# Redesigning a minibinder against a Flavobacteriaceae DUF4402 protein

The starting design was a 69-residue minibinder, modelled against loops and a short helical turn of a DUF4402 domain-containing protein from Flavobacteriaceae.

Target: MKKITLILLVSLISGTAFAQNSVTGEAQVNAEIVSPLGIASSGVLNFGTFTTSVNDATIVILPDGSEKNFSETDMVLPGDVFSVPTFTVTKSDNVAYSLELDVVDSPTLGENTLSLTNLTSTAGSANNSATSFTVGGTLNVPSDAAEGIYEGEVQVTVSYE

Starting design: QSFYSEEDMVYFWVRKKDGEMIVYKLYRELAERIEEEMKEAYPEVRQVSKEEYKILREERKELKKKENQ

Folding the sequences together gives this model.
């Protein structure tokens, strides 16, 4: 008798909790506001002045502009100069960006085109926080390349991750 | 576009300090700017004809081909 009465009393007390007119739920709200991503350039990727080799050759400019390396010694002229462009990134503090490098216009003189390959930067392809970086690359120079001034264009694309 | 005319080309044979011999084809304006630098940098500098340049360039190409074999 006592056990049955106790069970009914416990069920009745529990039954009163079912009659609530309201219940509350909670969810976290998150938002991130960032500054517009911007990029500007200064300087040029300049391979300098050189001659053709008897062999097909390459010229490599390191991305930090510290070295220019010729694959063939008969290309080299004394007193030569070279440069790398600087890119400046406008971004939110503490937000990472990704980097893509592309050749938009290969170096061209009239109908003659040189191959510009292996674009490199002082920033990595992803998870970057630097507000500036520089870009190097590899110019491919056939032994029969026409003499003159070649001009091209590289493009840098930055994106928030 | 800035093409260089063949009639504006000058040709040099040089011997580097390491003994390497090189032939250059340079447009005249560039050659005039760097001639003193070449003479200071290289033990031997000699202007050559277009015909001699072609022969020497082919000879160098054959030498480099043999060195790479």

The binder's N-terminal loop lay against the target's Leu109, Gly110 and Glu147 to Ile149. Its second strand and first helix covered the target's Thr73 to Pro78, while its second helix rested on target Val54. No binding measurements were used here, and every structure and effect is a prediction.

Each design made replacements in the binder that was best so far, called the template.

## 1. I22T, E37F, Y42G and R57K

Binder Ile22 packed against the target's Asp74, and Glu37 and Tyr42 against its Pro78. Arg57 touched target Val54 and hydrogen-bonded to Thr52 and the backbones of Ser53 and Ser143. The design ranked far worse, with no reliable pose. Several contact areas changed together, so no single replacement could be blamed.

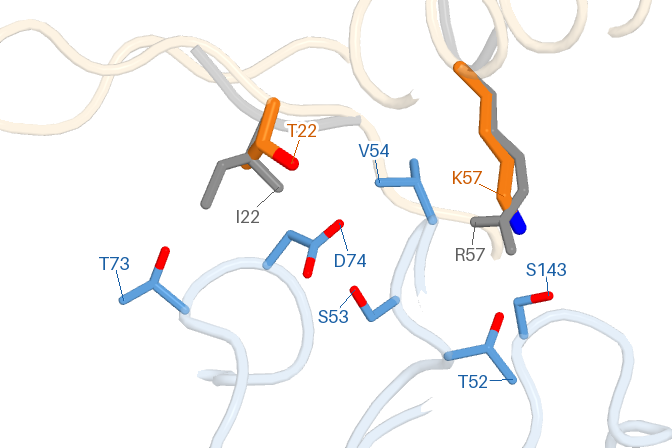
R57K and I22T overlaid on the template's pose near target Thr52 to Val54 and Asp74, with old side chains gray, new ones orange and target residues blue. These views use one predicted model apiece and draw its polar contacts as dashes; some don't hold up in repeat predictions, and the text doesn't count them.

## 2. Q1M and R57F

Binder Gln1 touched the target's Leu109 and hydrogen-bonded to its Gly110 backbone, while Arg57 bonded to the loop around target Ser53. Binding was predicted to be severely impaired, and the binder's placement became uncertain. Phenylalanine cannot donate arginine's hydrogen bonds, which may have contributed.

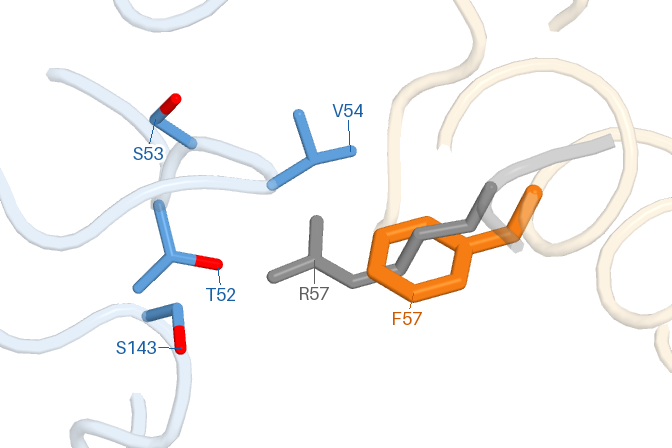
R57F near target Thr52, Ser53, Val54 and Ser143.

## 3. F3P and R60E

Binder Phe3 rested on the target's Leu109 and Gly110. Arg60, in the second helix, packed against target Val54 and Asp74 and formed a salt bridge with the latter. The pair was predicted to improve binding and became the template.

Pro3 kept the Leu109 contact, and Glu60 kept its packing but now faced a like charge. Binder Ser2 moved its hydrogen bond from target Ile149 to the Glu147 backbone, while binder Ala41 reached Pro78 and Lys64 reached Val54. Those contacts, or a stiffer N-terminal loop, may have outweighed the lost salt bridge.

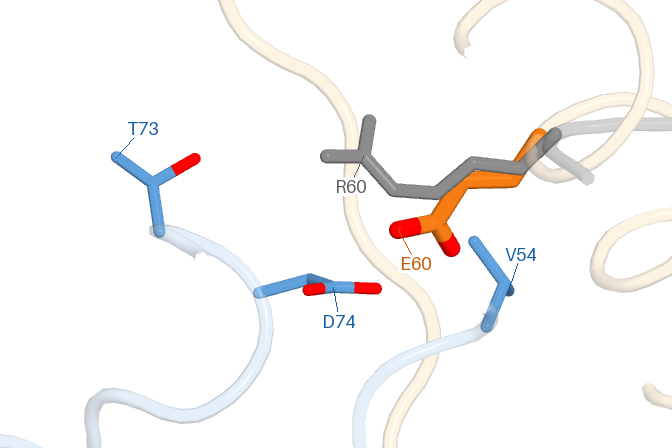
R60E near target Val54, Thr73 and Asp74.

## 4. Y4S

Tyr4, in the binder's N-terminal loop, lay against the target's Gly148. Serine was expected to reduce affinity sharply and gave no dependable pose. Glycine leaves the backbone exposed, and a flat ring probably covered it in a way that small serine could not.

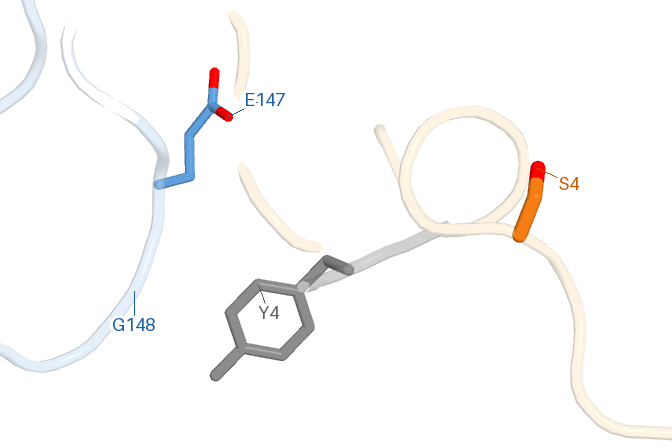
Y4S overlaid on the template's pose near target Glu147 and Gly148.

## 5. P3N

Binder Pro3 packed against the target's Leu109. With asparagine, the design ranked worse. Asn3 only brushed target Leu109 and Glu147, suggesting that a polar, more flexible residue suited this hydrophobic spot less well.

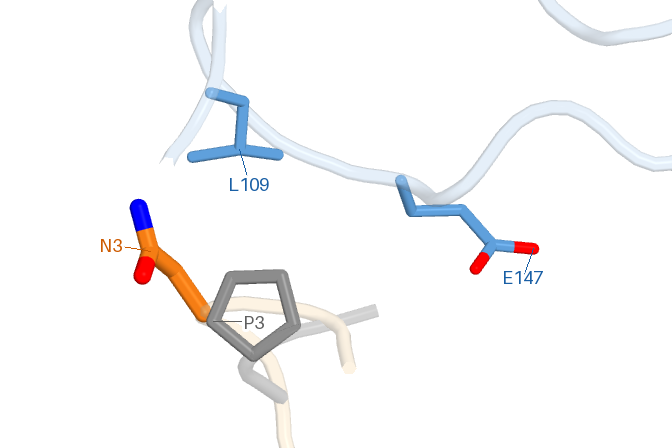
P3N near target Leu109 and Glu147.

## 6. S2Y, K16N, E37Y and R57H

Binder Ser2 hydrogen-bonded to the target's Glu147 backbone, Lys16 grazed its Thr73 and Val76, and Glu37 touched its Pro78. Arg57 bonded to target Thr52 and Ser53 and lay on Val54. The combination ranked far worse and could not be placed reliably, leaving the individual effects unresolved.

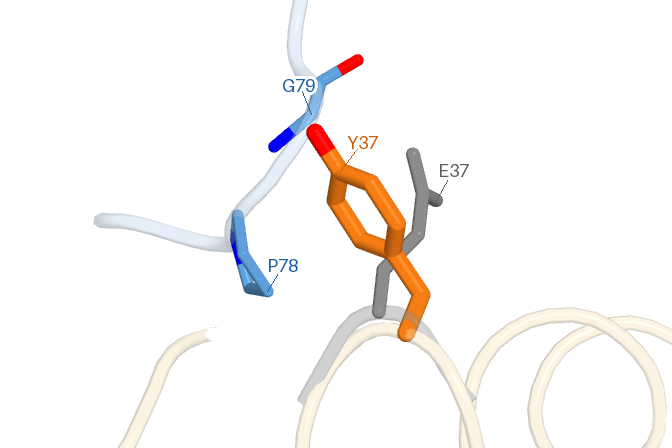
E37Y overlaid on the template's pose near target Pro78 and Gly79.

## 7. E37K and R57V

Glu37, in the binder's first helix, touched the target's Pro78, and Arg57 engaged its Thr52 to Val54. These replacements were predicted to impair binding. Lys37 still packed against Pro78, but Val57 made no hydrogen bonds and scarcely reached Val54. Losing arginine's reach and donors was the likelier cause, although the charge reversal was not tested alone.

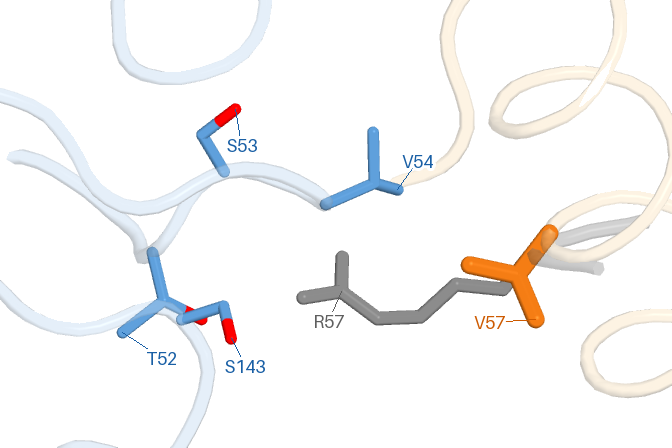
R57V near target Thr52, Ser53, Val54 and Ser143.

## 8. L30V and K64Q

Binder Leu30 packed against the target's Thr49. Lys64 lay on target Val54 and Asp74 and formed a salt bridge with Glu72. A large reduction in affinity was expected, and no convincing pose emerged. Valine is shorter than leucine and less suited to helices, while glutamine lacks lysine's charge, so either could have mattered.

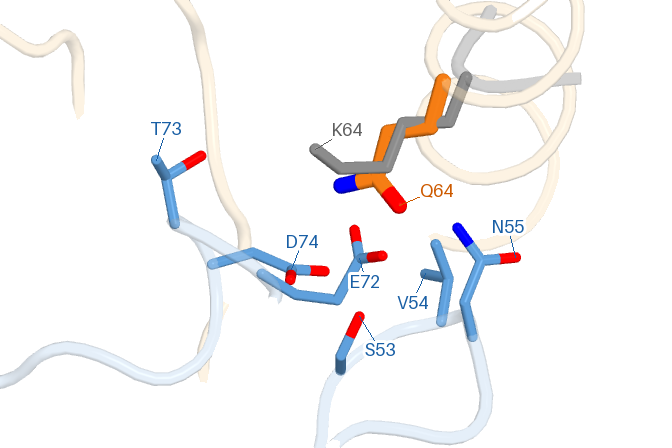
K64Q overlaid on the template's pose near target Val54, Glu72 and Asp74.

## 9. M9I and R57S

Met9, in the binder's first strand, touched the target's Glu147, while Arg57 bonded to its Thr52 and Ser53. This design ranked far worse, with its pose unresolved. Serine was probably too short to replace arginine's bonds, but branched isoleucine may also have fitted poorly.

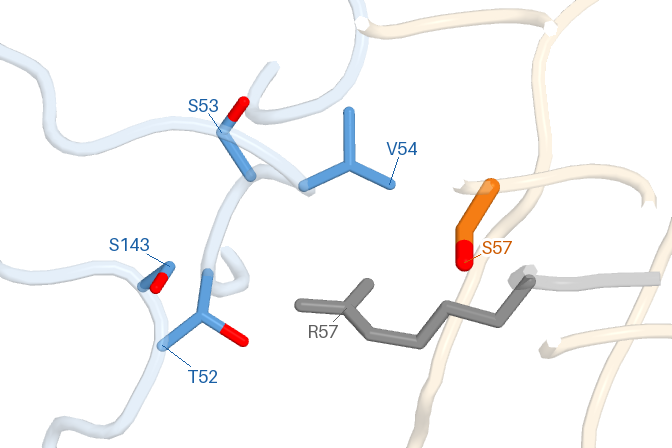
R57S near target Thr52, Ser53, Val54 and Ser143.

## 10. Q1E, P3F, M9I and E60N

Binder Gln1 grazed the target's Asn112, Pro3 touched its Leu109, Met9 its Glu147, and Glu60 its Val54 and Asp74. The set was predicted to impair binding greatly and yielded no trustworthy pose. Removing the like charge beside Asp74 did not rescue it. M9I was shared with design 9, making it a suspect, though an unproven one.

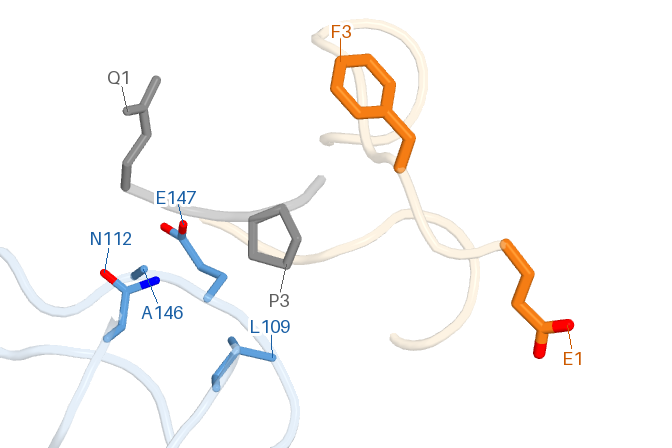
P3F and Q1E overlaid on the template's pose near target Leu109, Asn112, Ala146 and Glu147.

## 11. Y42L

Tyr42, in the loop after the binder's first helix, packed against the target's Pro78. Leucine ranked far worse and left the placement uncertain. Aromatic rings stack well on proline, so hydrophobicity alone was apparently insufficient, although tyrosine's hydroxyl may also have mattered.

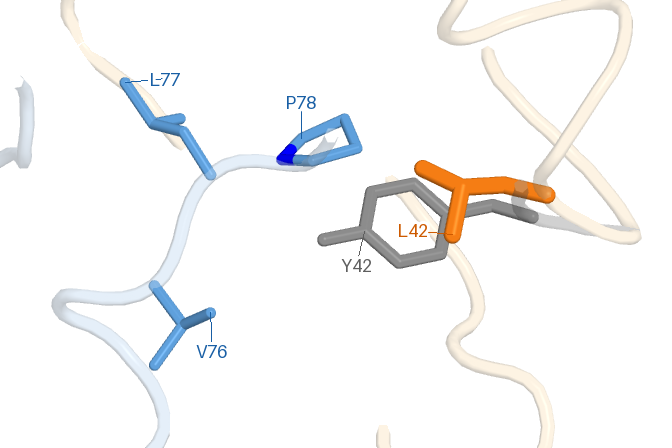
Y42L overlaid on the template's pose near target Val76, Leu77 and Pro78.

## 12. K64V

Binder Lys64 packed against the target's Val54 and Asp74 and paired with its Glu72. Valine was expected to reduce affinity. It made only glancing contact with target Val54 and Asn55, and the salt bridge was gone. This acidic patch seemed to favor a long, positive side chain.

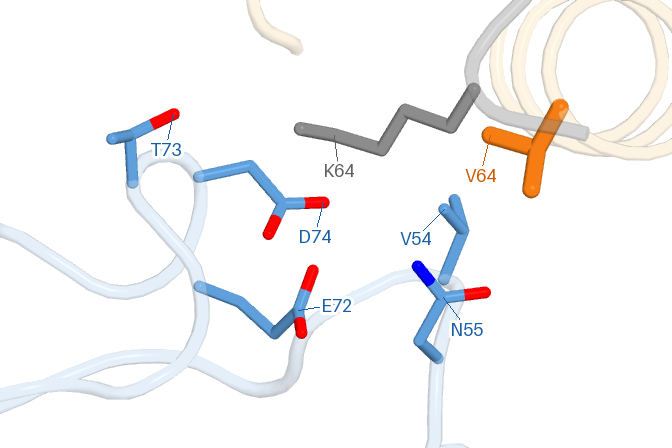
K64V near target Val54, Asn55, Glu72 and Asp74.

## 13. E20L and R57F

Glu20, in the binder's second strand, hydrogen-bonded to the target's Thr73, and Arg57 to its Thr52 and Ser53. Together the replacements ranked far worse, without a credible pose. Both removed hydrogen-bonding groups, a plausible cost against polar target residues.

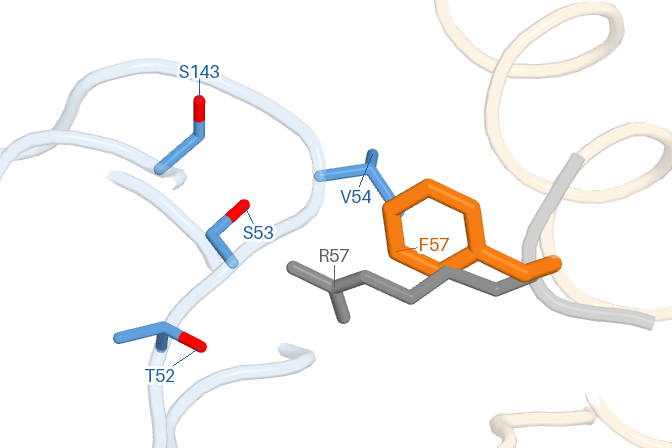
R57F near target Thr52, Ser53, Val54 and Ser143.

## 14. S2K

Binder Ser2 hydrogen-bonded to the backbone of the target's Glu147. Lysine was expected to enhance affinity, and this design became the template.

Lys2 itself only skimmed target Leu109. However, binder Pro3 now packed against Ala146, and Tyr4 formed a backbone-to-backbone hydrogen bond with Glu147. Binder Tyr24 lost contact with target Thr51, as did Ala41 with Pro78. The benefit probably came from a better-seated N-terminal loop, perhaps helped by positive charge near an acidic surface.

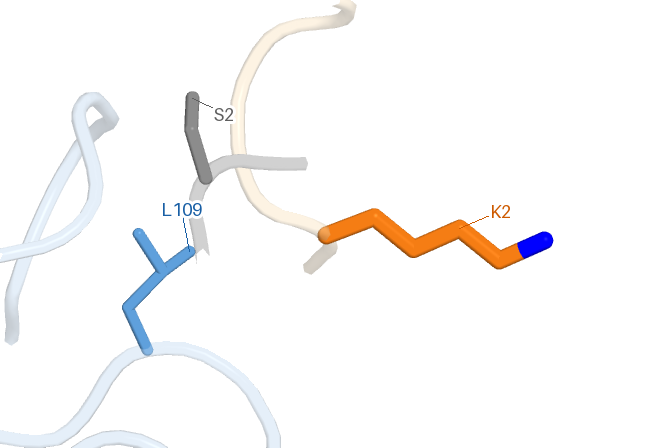
S2K near target Leu109, with the earlier binder overlaid on the new pose.

## 15. M21A, I22V, Y24H and E37D

In the binder's second strand, Met21 had no consistent target contact, Ile22 touched the target's Asp74, and Tyr24 packed against its Leu77 and hydrogen-bonded to its Val76 backbone. Binder Glu37 touched target Pro78. The design ranked better and was carried forward.

Ala21 stayed out of the interface, while Val22 and Asp37 kept their predecessors' contacts. His24 packed against target Thr51 and Leu77 and bonded to the Asp74 backbone. Binder Lys16 gained a hydrogen bond to the Thr73 backbone, the Lys25 backbone bonded to Thr51, and Ala41 returned to Pro78. Smaller side chains may have let the strand settle closer, but no replacement could be credited individually.

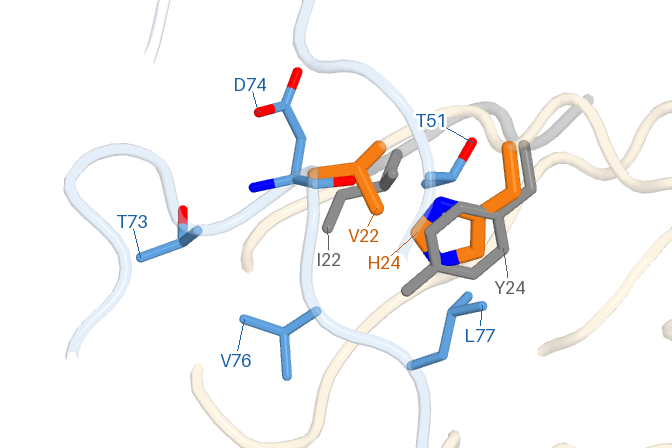
Y24H and I22V near target Thr51, Asp74, Val76 and Leu77.

## 16. K16M

Lys16, in the binder's first strand, hydrogen-bonded to the target's Thr73 backbone. Methionine ranked about the same, and the template was kept. Met16 only grazed Thr73, while binder His24 gained contact with target Asp74. The lysine bond was apparently either worth little or compensated.

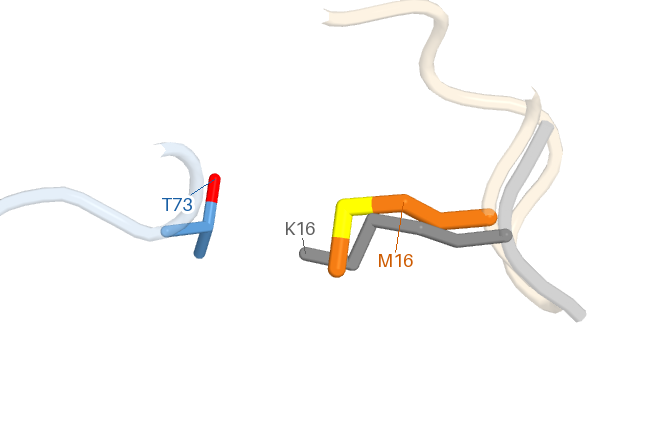
K16M near target Thr73.

## What this target wants from a binder

Design 15 was the best overall. It carried S2K, F3P, M21A, I22V, Y24H, E37D and R60E, and ranked far better than the start, with a confidently predicted interface.

Final design: QKPYSEEDMVYFWVRKKDGEAVVHKLYRELAERIEEDMKEAYPEVRQVSKEEYKILREEEKELKKKENQ

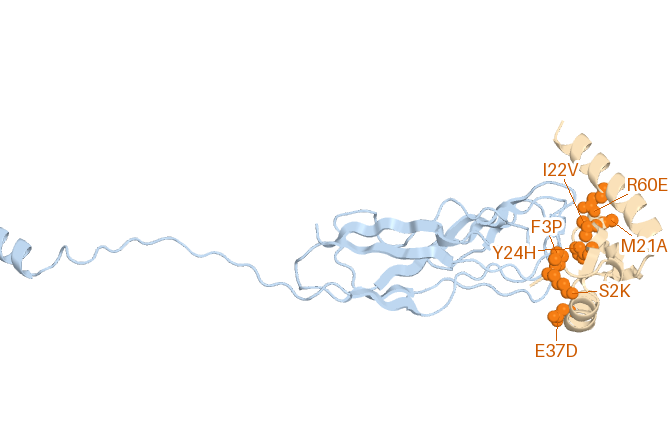
The final complex, with the target pale blue, the binder pale orange and side chains that differ from the start as orange spheres.

Single replacements gave the clearest guidance. The predictions favored tyrosine at binder position 4 over the target's Gly148, and at position 42 against its Pro78. They also preferred proline to asparagine at position 3 beside target Leu109, lysine to serine at position 2, and lysine to valine at position 64 near target Glu72.

Arginine appeared preferable at binder position 57, donating hydrogen bonds to the target backbone around Ser53. Every design replacing it ranked worse, though each carried other changes. The final model also placed binder His24, Leu26 and Ile34 around target Leu77, and Lys25 in a salt bridge with target Glu147. Smaller residues at positions 21, 22, 24 and 37 were favored as a group, while the Lys16 hydrogen bond and the original Arg60 salt bridge seemed dispensable.

Overall, the predictions favored keeping aromatic cover on the target's glycine and proline, with long, basic side chains reaching its polar loops. They argued against trading those residues for short or purely aliphatic ones.